Client: This site on a cytoplasmic protein from Spirochaetia mixes acidic, basic and aromatic side chains, largely on loops. How does a minibinder cover the greasy patches while accommodating the charges?

The target, possibly a single domain, is: MNYSDATIKEAHRATFANERRILASDSCTCFYCGHTFNPQTEKKLYWIEERPPRDKTLRCPMCGIDCLLGSASGFPIHDPEFLLKCTEAWFNGISRISDGKPIERVSWVALLLEDS

The starting binder is: GKLRLKTYGRSLLEKLAEEEDDSTARFGLRSVSLLEMLEDIAEDPDLSDEEVKEKIRNIIEAQLDHKDFSKLYNKLLNEEEKEDVFKVEVIIQ

Predicted structure:
């Protein structure tokens, strides 16, 4: 199936403030890592609080990215072509490597996982 | 060895989430939810140390690919609010 650029953009916007749609869904797909899960049976859901009056946005339990669509979204979340098109459009311009080198982590929010 | 989160950074991120500047507040809100996820992974009794390292690595690397996070990071790091941005290293024994 061919998906228009407009449809891909609408799908991207639908990943924000998706709380009601996710809670109405029996399946969710992450459009970054491809993970699929049932939000009704997932052990814990990790919500991003949005600035009021927006509903919350769900993080993928596998990769942590907030790019989920539920089965109640109206998008073809189980179609591999749709997944590839969305992933390509939404993430293909993001570099994990600045100027050919990893981004320096000393300036990122991360965990200190030590017990002396 | 044990794996533990440095939780005092949570208070700073919660303070940032209350800022009137939309970009700063969104960074704070997104960071608080990320720390919650990472804390749960690090403290999960069902995960081995190797599984914790792999999950944290996958999540951190995904965040570096996320367009909005990179934009907020660069804005906060390179422009002004350096006292409101803290350095955190992931150290896994």
């Amino acid at each position: 199936m061919n998906y228009s650029d407009a449809t891909i953009k609408e799908a991207h916007r639908a990943t924000f403030a998706n709380e009601r749609r996710i809670l109405a869904s029996d399946s969710c797909t992450c459009f970054y890592c491809g993970h699929t899960f049932n939000p009704q049976t997932e052990k814990k859901l990790y919500w991003i609080e949005e600035r009021p009056p927006r509903d919350k946005t769900l993080r993928c339990p596998m990769c942590g990215i907030d790019c989920l669509l539920g089965s109640a979204s109206g998008f073809p979340i189980h179609d591999p072509e749709f997944l590839l098109k969305c992933t390509e459009a939404w993430f293909n311009g993001i570099s994990r490597i600045s100027d050919g080198k990893p981004i320096e982590r000393v300036s990122w929010v991360a965990l200190l996982l030590e017990d002396s | 060895g044990k794996l533990r989160l440095k939780t005092y950074g949570r208070s700073l991120l919660e303070k940032l989430a209350e800022e009137e500047d939309d970009s700063t507040a969104r960074f704070g809100l997104r960071s608080v939810s990320l720390l919650e996820m990472l804390e749960d992974i690090a403290e999960d009794p069902d995960l081995s140390d190797e599984e914790v390292k792999e999950k944290i690595r996958n999540i951190i690397e995904a965040q570096l690919d996320h367009k909005d996070f990179s934009k907020l990071y660069n804005k906060l790091l390179n422009e002004e609010e350096k006292e409101d941005v803290f350095k955190v290293e992931v150290i896994i024994q």

Consultant: It starts with helix 2 supplying salt bridges and hydrophobic packing, while helix 3 lies against target Tyr32 and Cys63. All structures and effects here are computed, not measured, so real binding may differ. Each mutant is compared with the parent, meaning the best design so far.

Client: Tighter or looser binding after p.Phe27Ile?

Consultant: Neither, really, as predicted. The binder's Phe27, on helix 2, only grazes target Val109, and isoleucine finds no lasting partner. The ring apparently contributes little, and the parent stays.

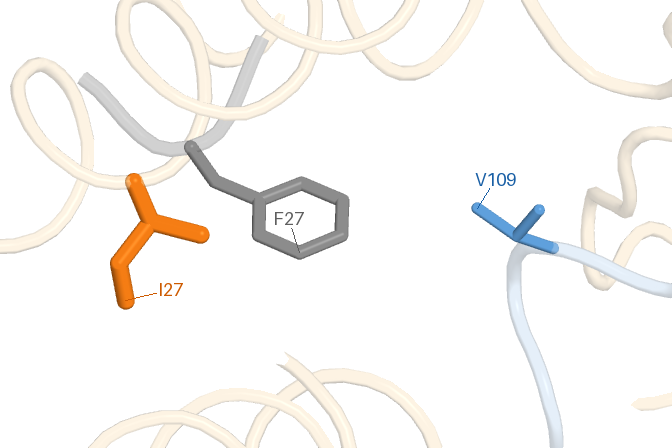
The p.Phe27Ile site, with the old side chain in gray, the new one in orange and target Val109 in blue. In every panel, a dashed line is a polar contact in that particular model; a bond that most other predictions lack is treated as absent in the text.

Client: Choose one label for p.Arg4Asp: beneficial, detrimental, or neutral.

Consultant: Neutral, by prediction. Arginine on strand 1 brushes target Leu112, Leu113 and Glu114, whereas aspartate holds no contact. The binder repositions, gaining some packing and losing some, which may even out.

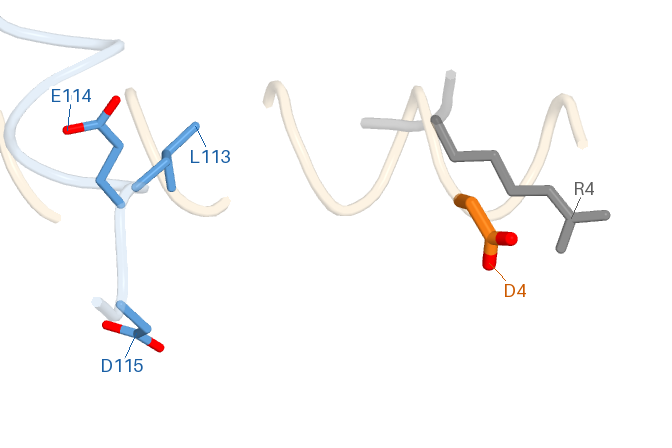
The p.Arg4Asp site with target Leu113, Glu114 and Asp115.

Client: Does p.Lys87Val damage binding?

Consultant: It doesn't; modelled binding is stable. This loop lysine skims target Ser107 and Trp108, while valine rests against Leu112. That pairing suits a nonpolar side chain but brings no clear advantage, so lysine stays.

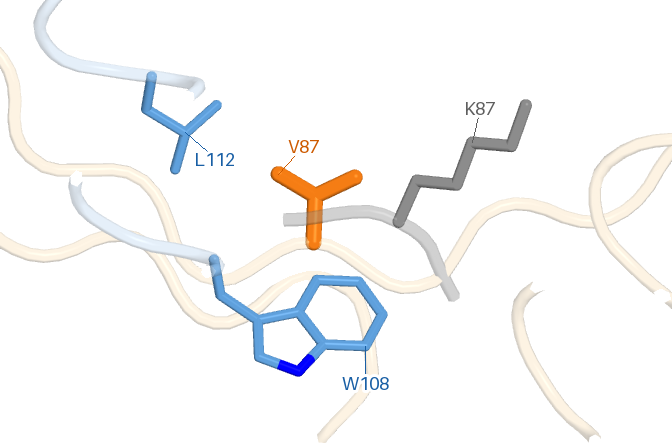
The p.Lys87Val site with target Trp108 and Leu112, the old binder overlaid on the new pose.

Client: Would p.Lys6Arg make a stronger or a weaker candidate?

Consultant: Stronger, the predictions suggest. Lysine on strand 1 lies against target Leu112, yet arginine keeps no regular contact, and the binder settles differently. The contacts don't explain the gain. This mutant becomes the parent.

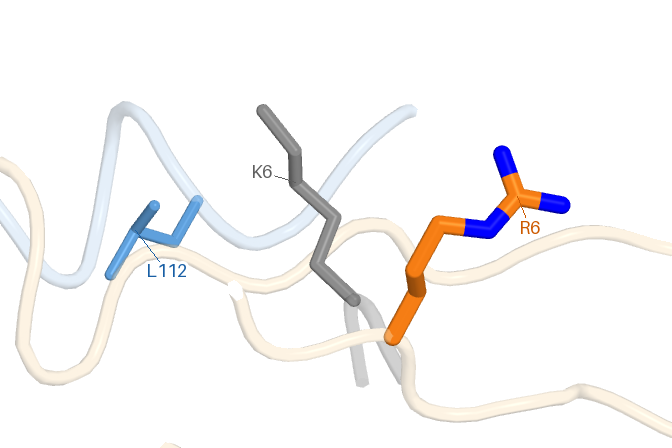
The p.Lys6Arg site with target Leu112.

Client: Is it correct that p.Met37Leu outperforms the parent?

Consultant: No; predicted performance is on par. Methionine on helix 2 reaches target Tyr46, Pro61 and Gly64. The shorter, branched leucine keeps only Tyr46, suggesting that covering this ring may suffice. Methionine remains.

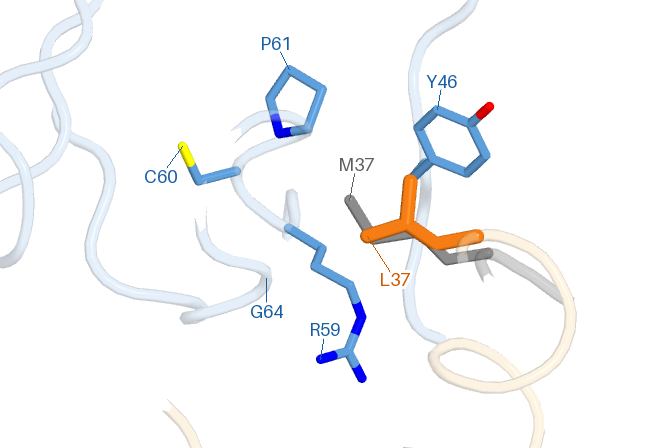
The p.Met37Leu site with target Tyr46, Arg59, Pro61 and Gly64.

Client: If p.Ile59Ala were adopted, would it be worth keeping?

Consultant: Yes, predicted binding improves greatly. Isoleucine on helix 3 presses against target Cys63, which alanine hardly reaches. Elsewhere, binder Glu61 gains a salt bridge to target Arg96, binder Asp65 meets target Tyr32, and binder His66 hydrogen-bonds to target His12, although some other contacts disappear. Less bulk may let the helix seat better. The parent now carries p.Lys6Arg+p.Ile59Ala.

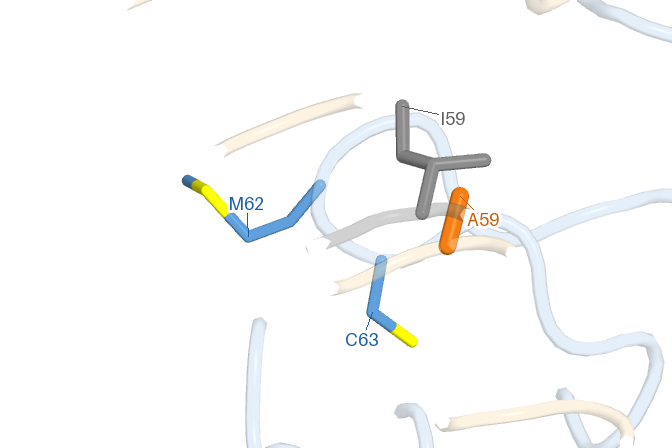
The p.Ile59Ala site with target Met62 and Cys63.

Client: Tighter or looser with p.Ala62Trp?

Consultant: Much looser, in the model. Alanine on helix 3 sits against target Tyr32; tryptophan instead meets target Ile65 and Phe91, and the binder moves. Binder Asp65 loses its hydrogen bond and packing with Tyr32, and binder Gln63 loses its bond to the target's Gly64 backbone. The large ring probably cannot fit without displacing its neighbors, so alanine stays.

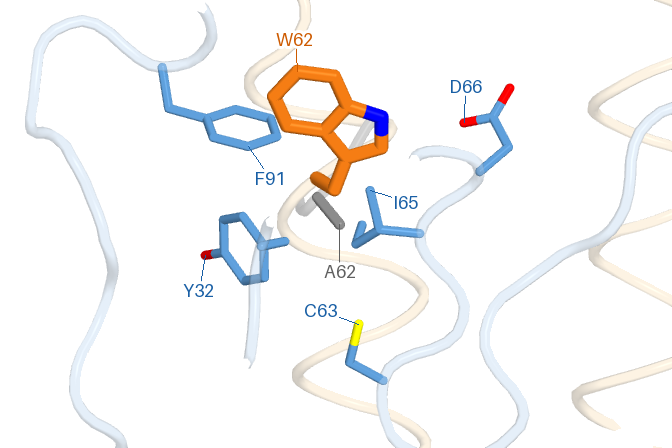
The p.Ala62Trp site with target Tyr32, Ile65 and Phe91.

Client: Is p.Glu61Gln beneficial, detrimental, or neutral?

Consultant: Beneficial, as computed. Glutamate on helix 3 forms a salt bridge with target Arg96 and leans on Arg105. Glutamine only brushes target Tyr32, Arg105 and Ser107, while binder Met37 gains packing against target Arg59. The bridge seems dispensable, though these contacts don't clearly explain why removing the charge helps. This substitution joins the parent.

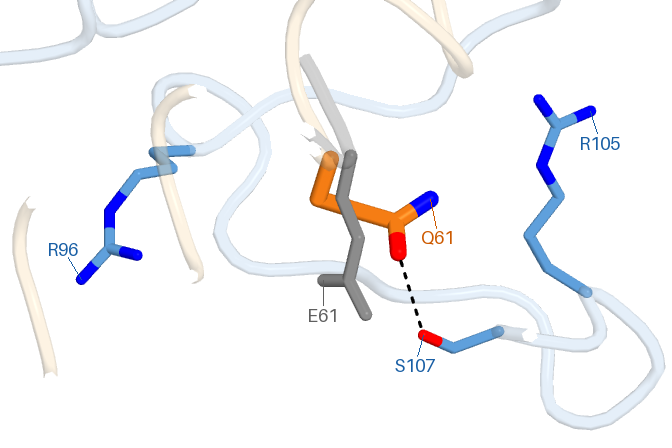
The p.Glu61Gln site with target Arg96, Arg105 and Ser107.

Client: Assess whether p.Asp40Leu damages binding.

Consultant: It doesn't; expected binding holds steady. Aspartate on helix 2 pairs with the charge of target Lys44 and hydrogen-bonds to Tyr46, lying against both. Leucine retains only the tyrosine packing, while binder Asp68 picks up target Trp90. Packing may offset the lost polar bonds. The parent is unchanged.

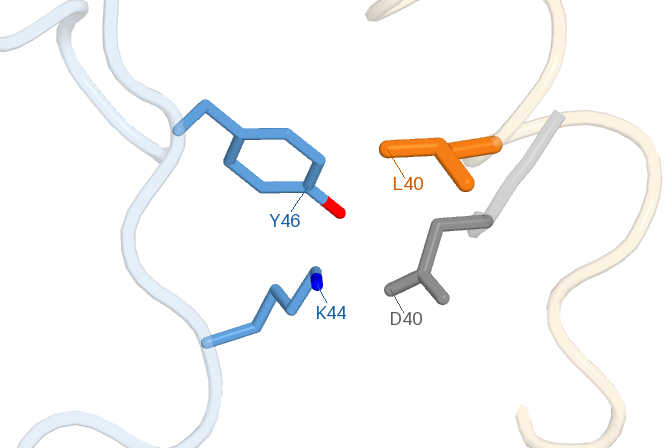
The p.Asp40Leu site with target Lys44 and Tyr46.

Client: Is p.Asp44Trp a stronger or a weaker candidate?

Consultant: Neither; it is predicted to be equivalent. The loop aspartate has no stable partner, whereas tryptophan lies against target Tyr46 and hydrogen-bonds to it. However, binder Asp46 loses its salt bridge to target Lys43, perhaps cancelling the benefit. Aspartate stays.

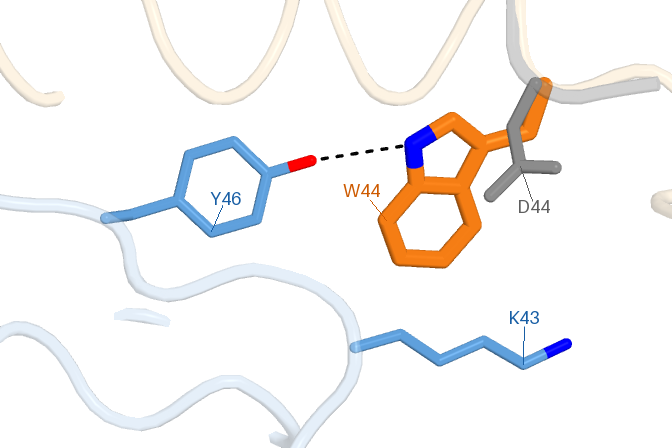
The p.Asp44Trp site with target Lys43 and Tyr46.

Client: Is it fair to say p.Val88Met outperforms the parent?

Consultant: No; it underperforms in the predictions. Valine on strand 2 grazes target Leu112, and methionine just as lightly meets Trp108 and Val109. Binder Asp46 again loses target Lys43. Branched valine may support the strand better, but the local contacts leave the cause open.

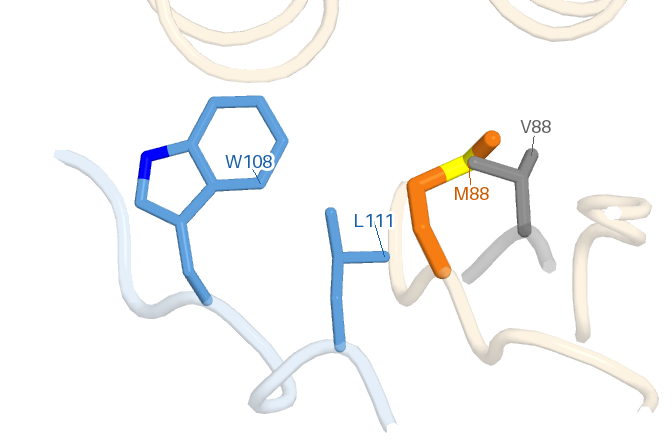
The p.Val88Met site with target Trp108 and Leu111.

Client: Would p.Ser33Asp be worth keeping?

Consultant: No, modelled binding declines. Serine on helix 2 nestles against target Ile48 and hydrogen-bonds to Arg59. Aspartate makes a salt bridge with that arginine but gives up Ile48. Binder Asp22 also loses its bridge to target Arg54, and binder Leu29 leaves target Glu50. A carboxylate may be costly to accommodate beside a hydrophobic residue, even with a partner charge.

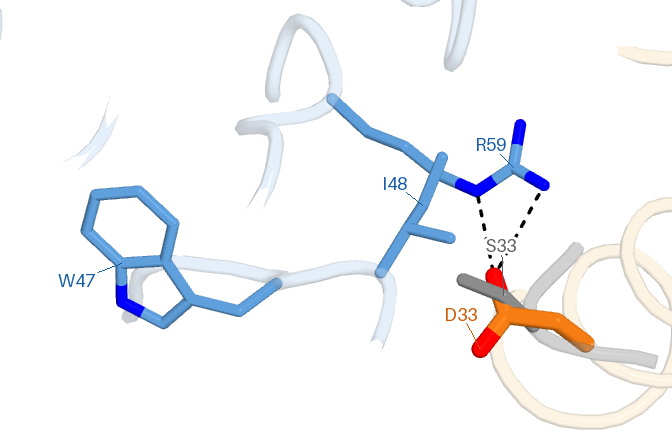
The p.Ser33Asp site with target Trp47, Ile48 and Arg59.

Client: Does p.His66Asp bind tighter or looser?

Consultant: Looser, by prediction. The loop histidine hydrogen-bonds to target His12 and rests on Phe91. Aspartate keeps Phe91 but loses the bond and lies near the target's own Asp66, and the binder shifts. Repulsion between the acids plausibly adds to the cost.

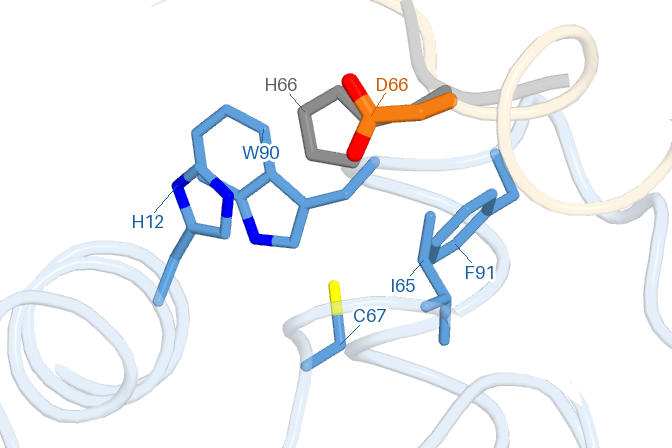
The p.His66Asp site with target His12, Ile65, Trp90 and Phe91.

Client: Which label fits p.Asp22Glu: beneficial, detrimental, or neutral?

Consultant: Neutral, as modelled. Aspartate on helix 2 forms salt bridges with target Arg51 and Arg54; the longer glutamate keeps only Arg54. That pairing may be enough, but the parent stands.

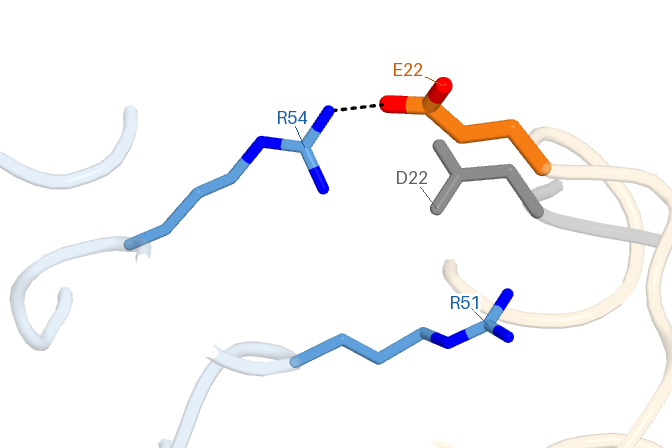
The p.Asp22Glu site with target Arg51 and Arg54.

Client: Does p.Lys55Ile harm binding?

Consultant: It does; predicted binding suffers. Both side chains on helix 3 only skim target Pro61 and Met62, so the effect looks indirect. On the binder, Ile41 gains target Tyr46, but Leu29 loses target Glu50 and Ser33 loses target Ile48, possibly leaving helix 2 less well seated.

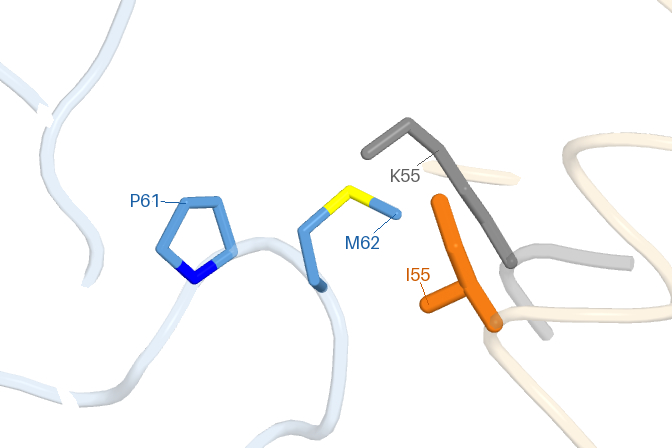
The p.Lys55Ile site with target Pro61 and Met62.

Client: Would p.Arg26Glu be stronger or weaker?

Consultant: Weaker, it seems from the predictions. Arginine on helix 2 lies against target Phe16, despite the like charge of target Arg54 nearby. Glutamate scarcely reaches Phe16, the binder moves, and its Asp22 loses the bridge to Arg54. New packing against target Trp108 apparently fails to compensate. Arginine's contact with the ring may matter more than the repulsion.

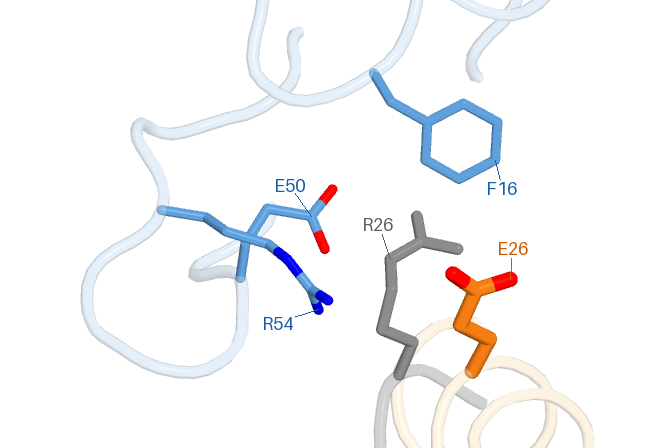
The p.Arg26Glu site with target Phe16, Glu50 and Arg54.

Client: Which design is best overall?

Consultant: The one carrying p.Lys6Arg+p.Ile59Ala+p.Glu61Gln, which is predicted to bind far better than the start, with a confidently modelled interface.

Its sequence is: GKLRLRTYGRSLLEKLAEEEDDSTARFGLRSVSLLEMLEDIAEDPDLSDEEVKEKIRNAIQAQLDHKDFSKLYNKLLNEEEKEDVFKVEVIIQ

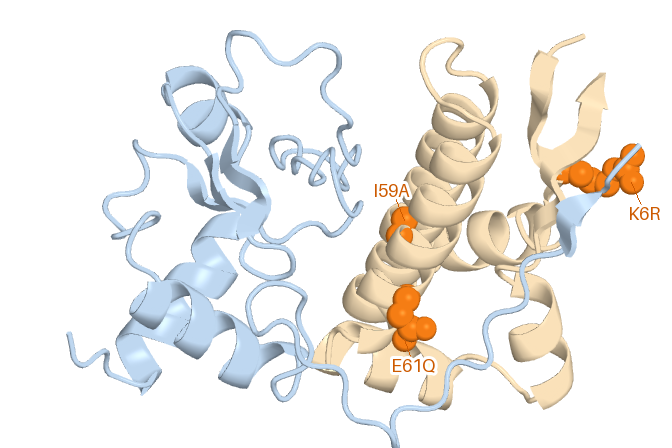
The final complex, with the target pale blue, the binder pale orange and the side chains that differ from the start as orange spheres.

Client: So what does this target want from a binder?

Consultant: Along binder helix 2, the predictions favor an acid at 22 for target Arg54, arginine at 26 against target Phe16, and small, neutral serine at 33 beside target Ile48 and Arg59. Methionine or leucine at 37 covers target Tyr46, and position 40 accepts aspartate or leucine. Binder Arg30 bridges to target Asp66, though no substitution tests it.

On helix 3, they favor alanine at 59 and 62, facing target Cys63 and Tyr32, and neutral glutamine at 61. Just beyond, histidine at 66 suits target His12 and Phe91. Binder Arg6, Lys55 and Val88 are preferred for less evident reasons.

They argue against bulk at binder positions 59 and 62 and acids at 26, 33 and 66. Here a new salt bridge seems worth less than keeping both helices well seated.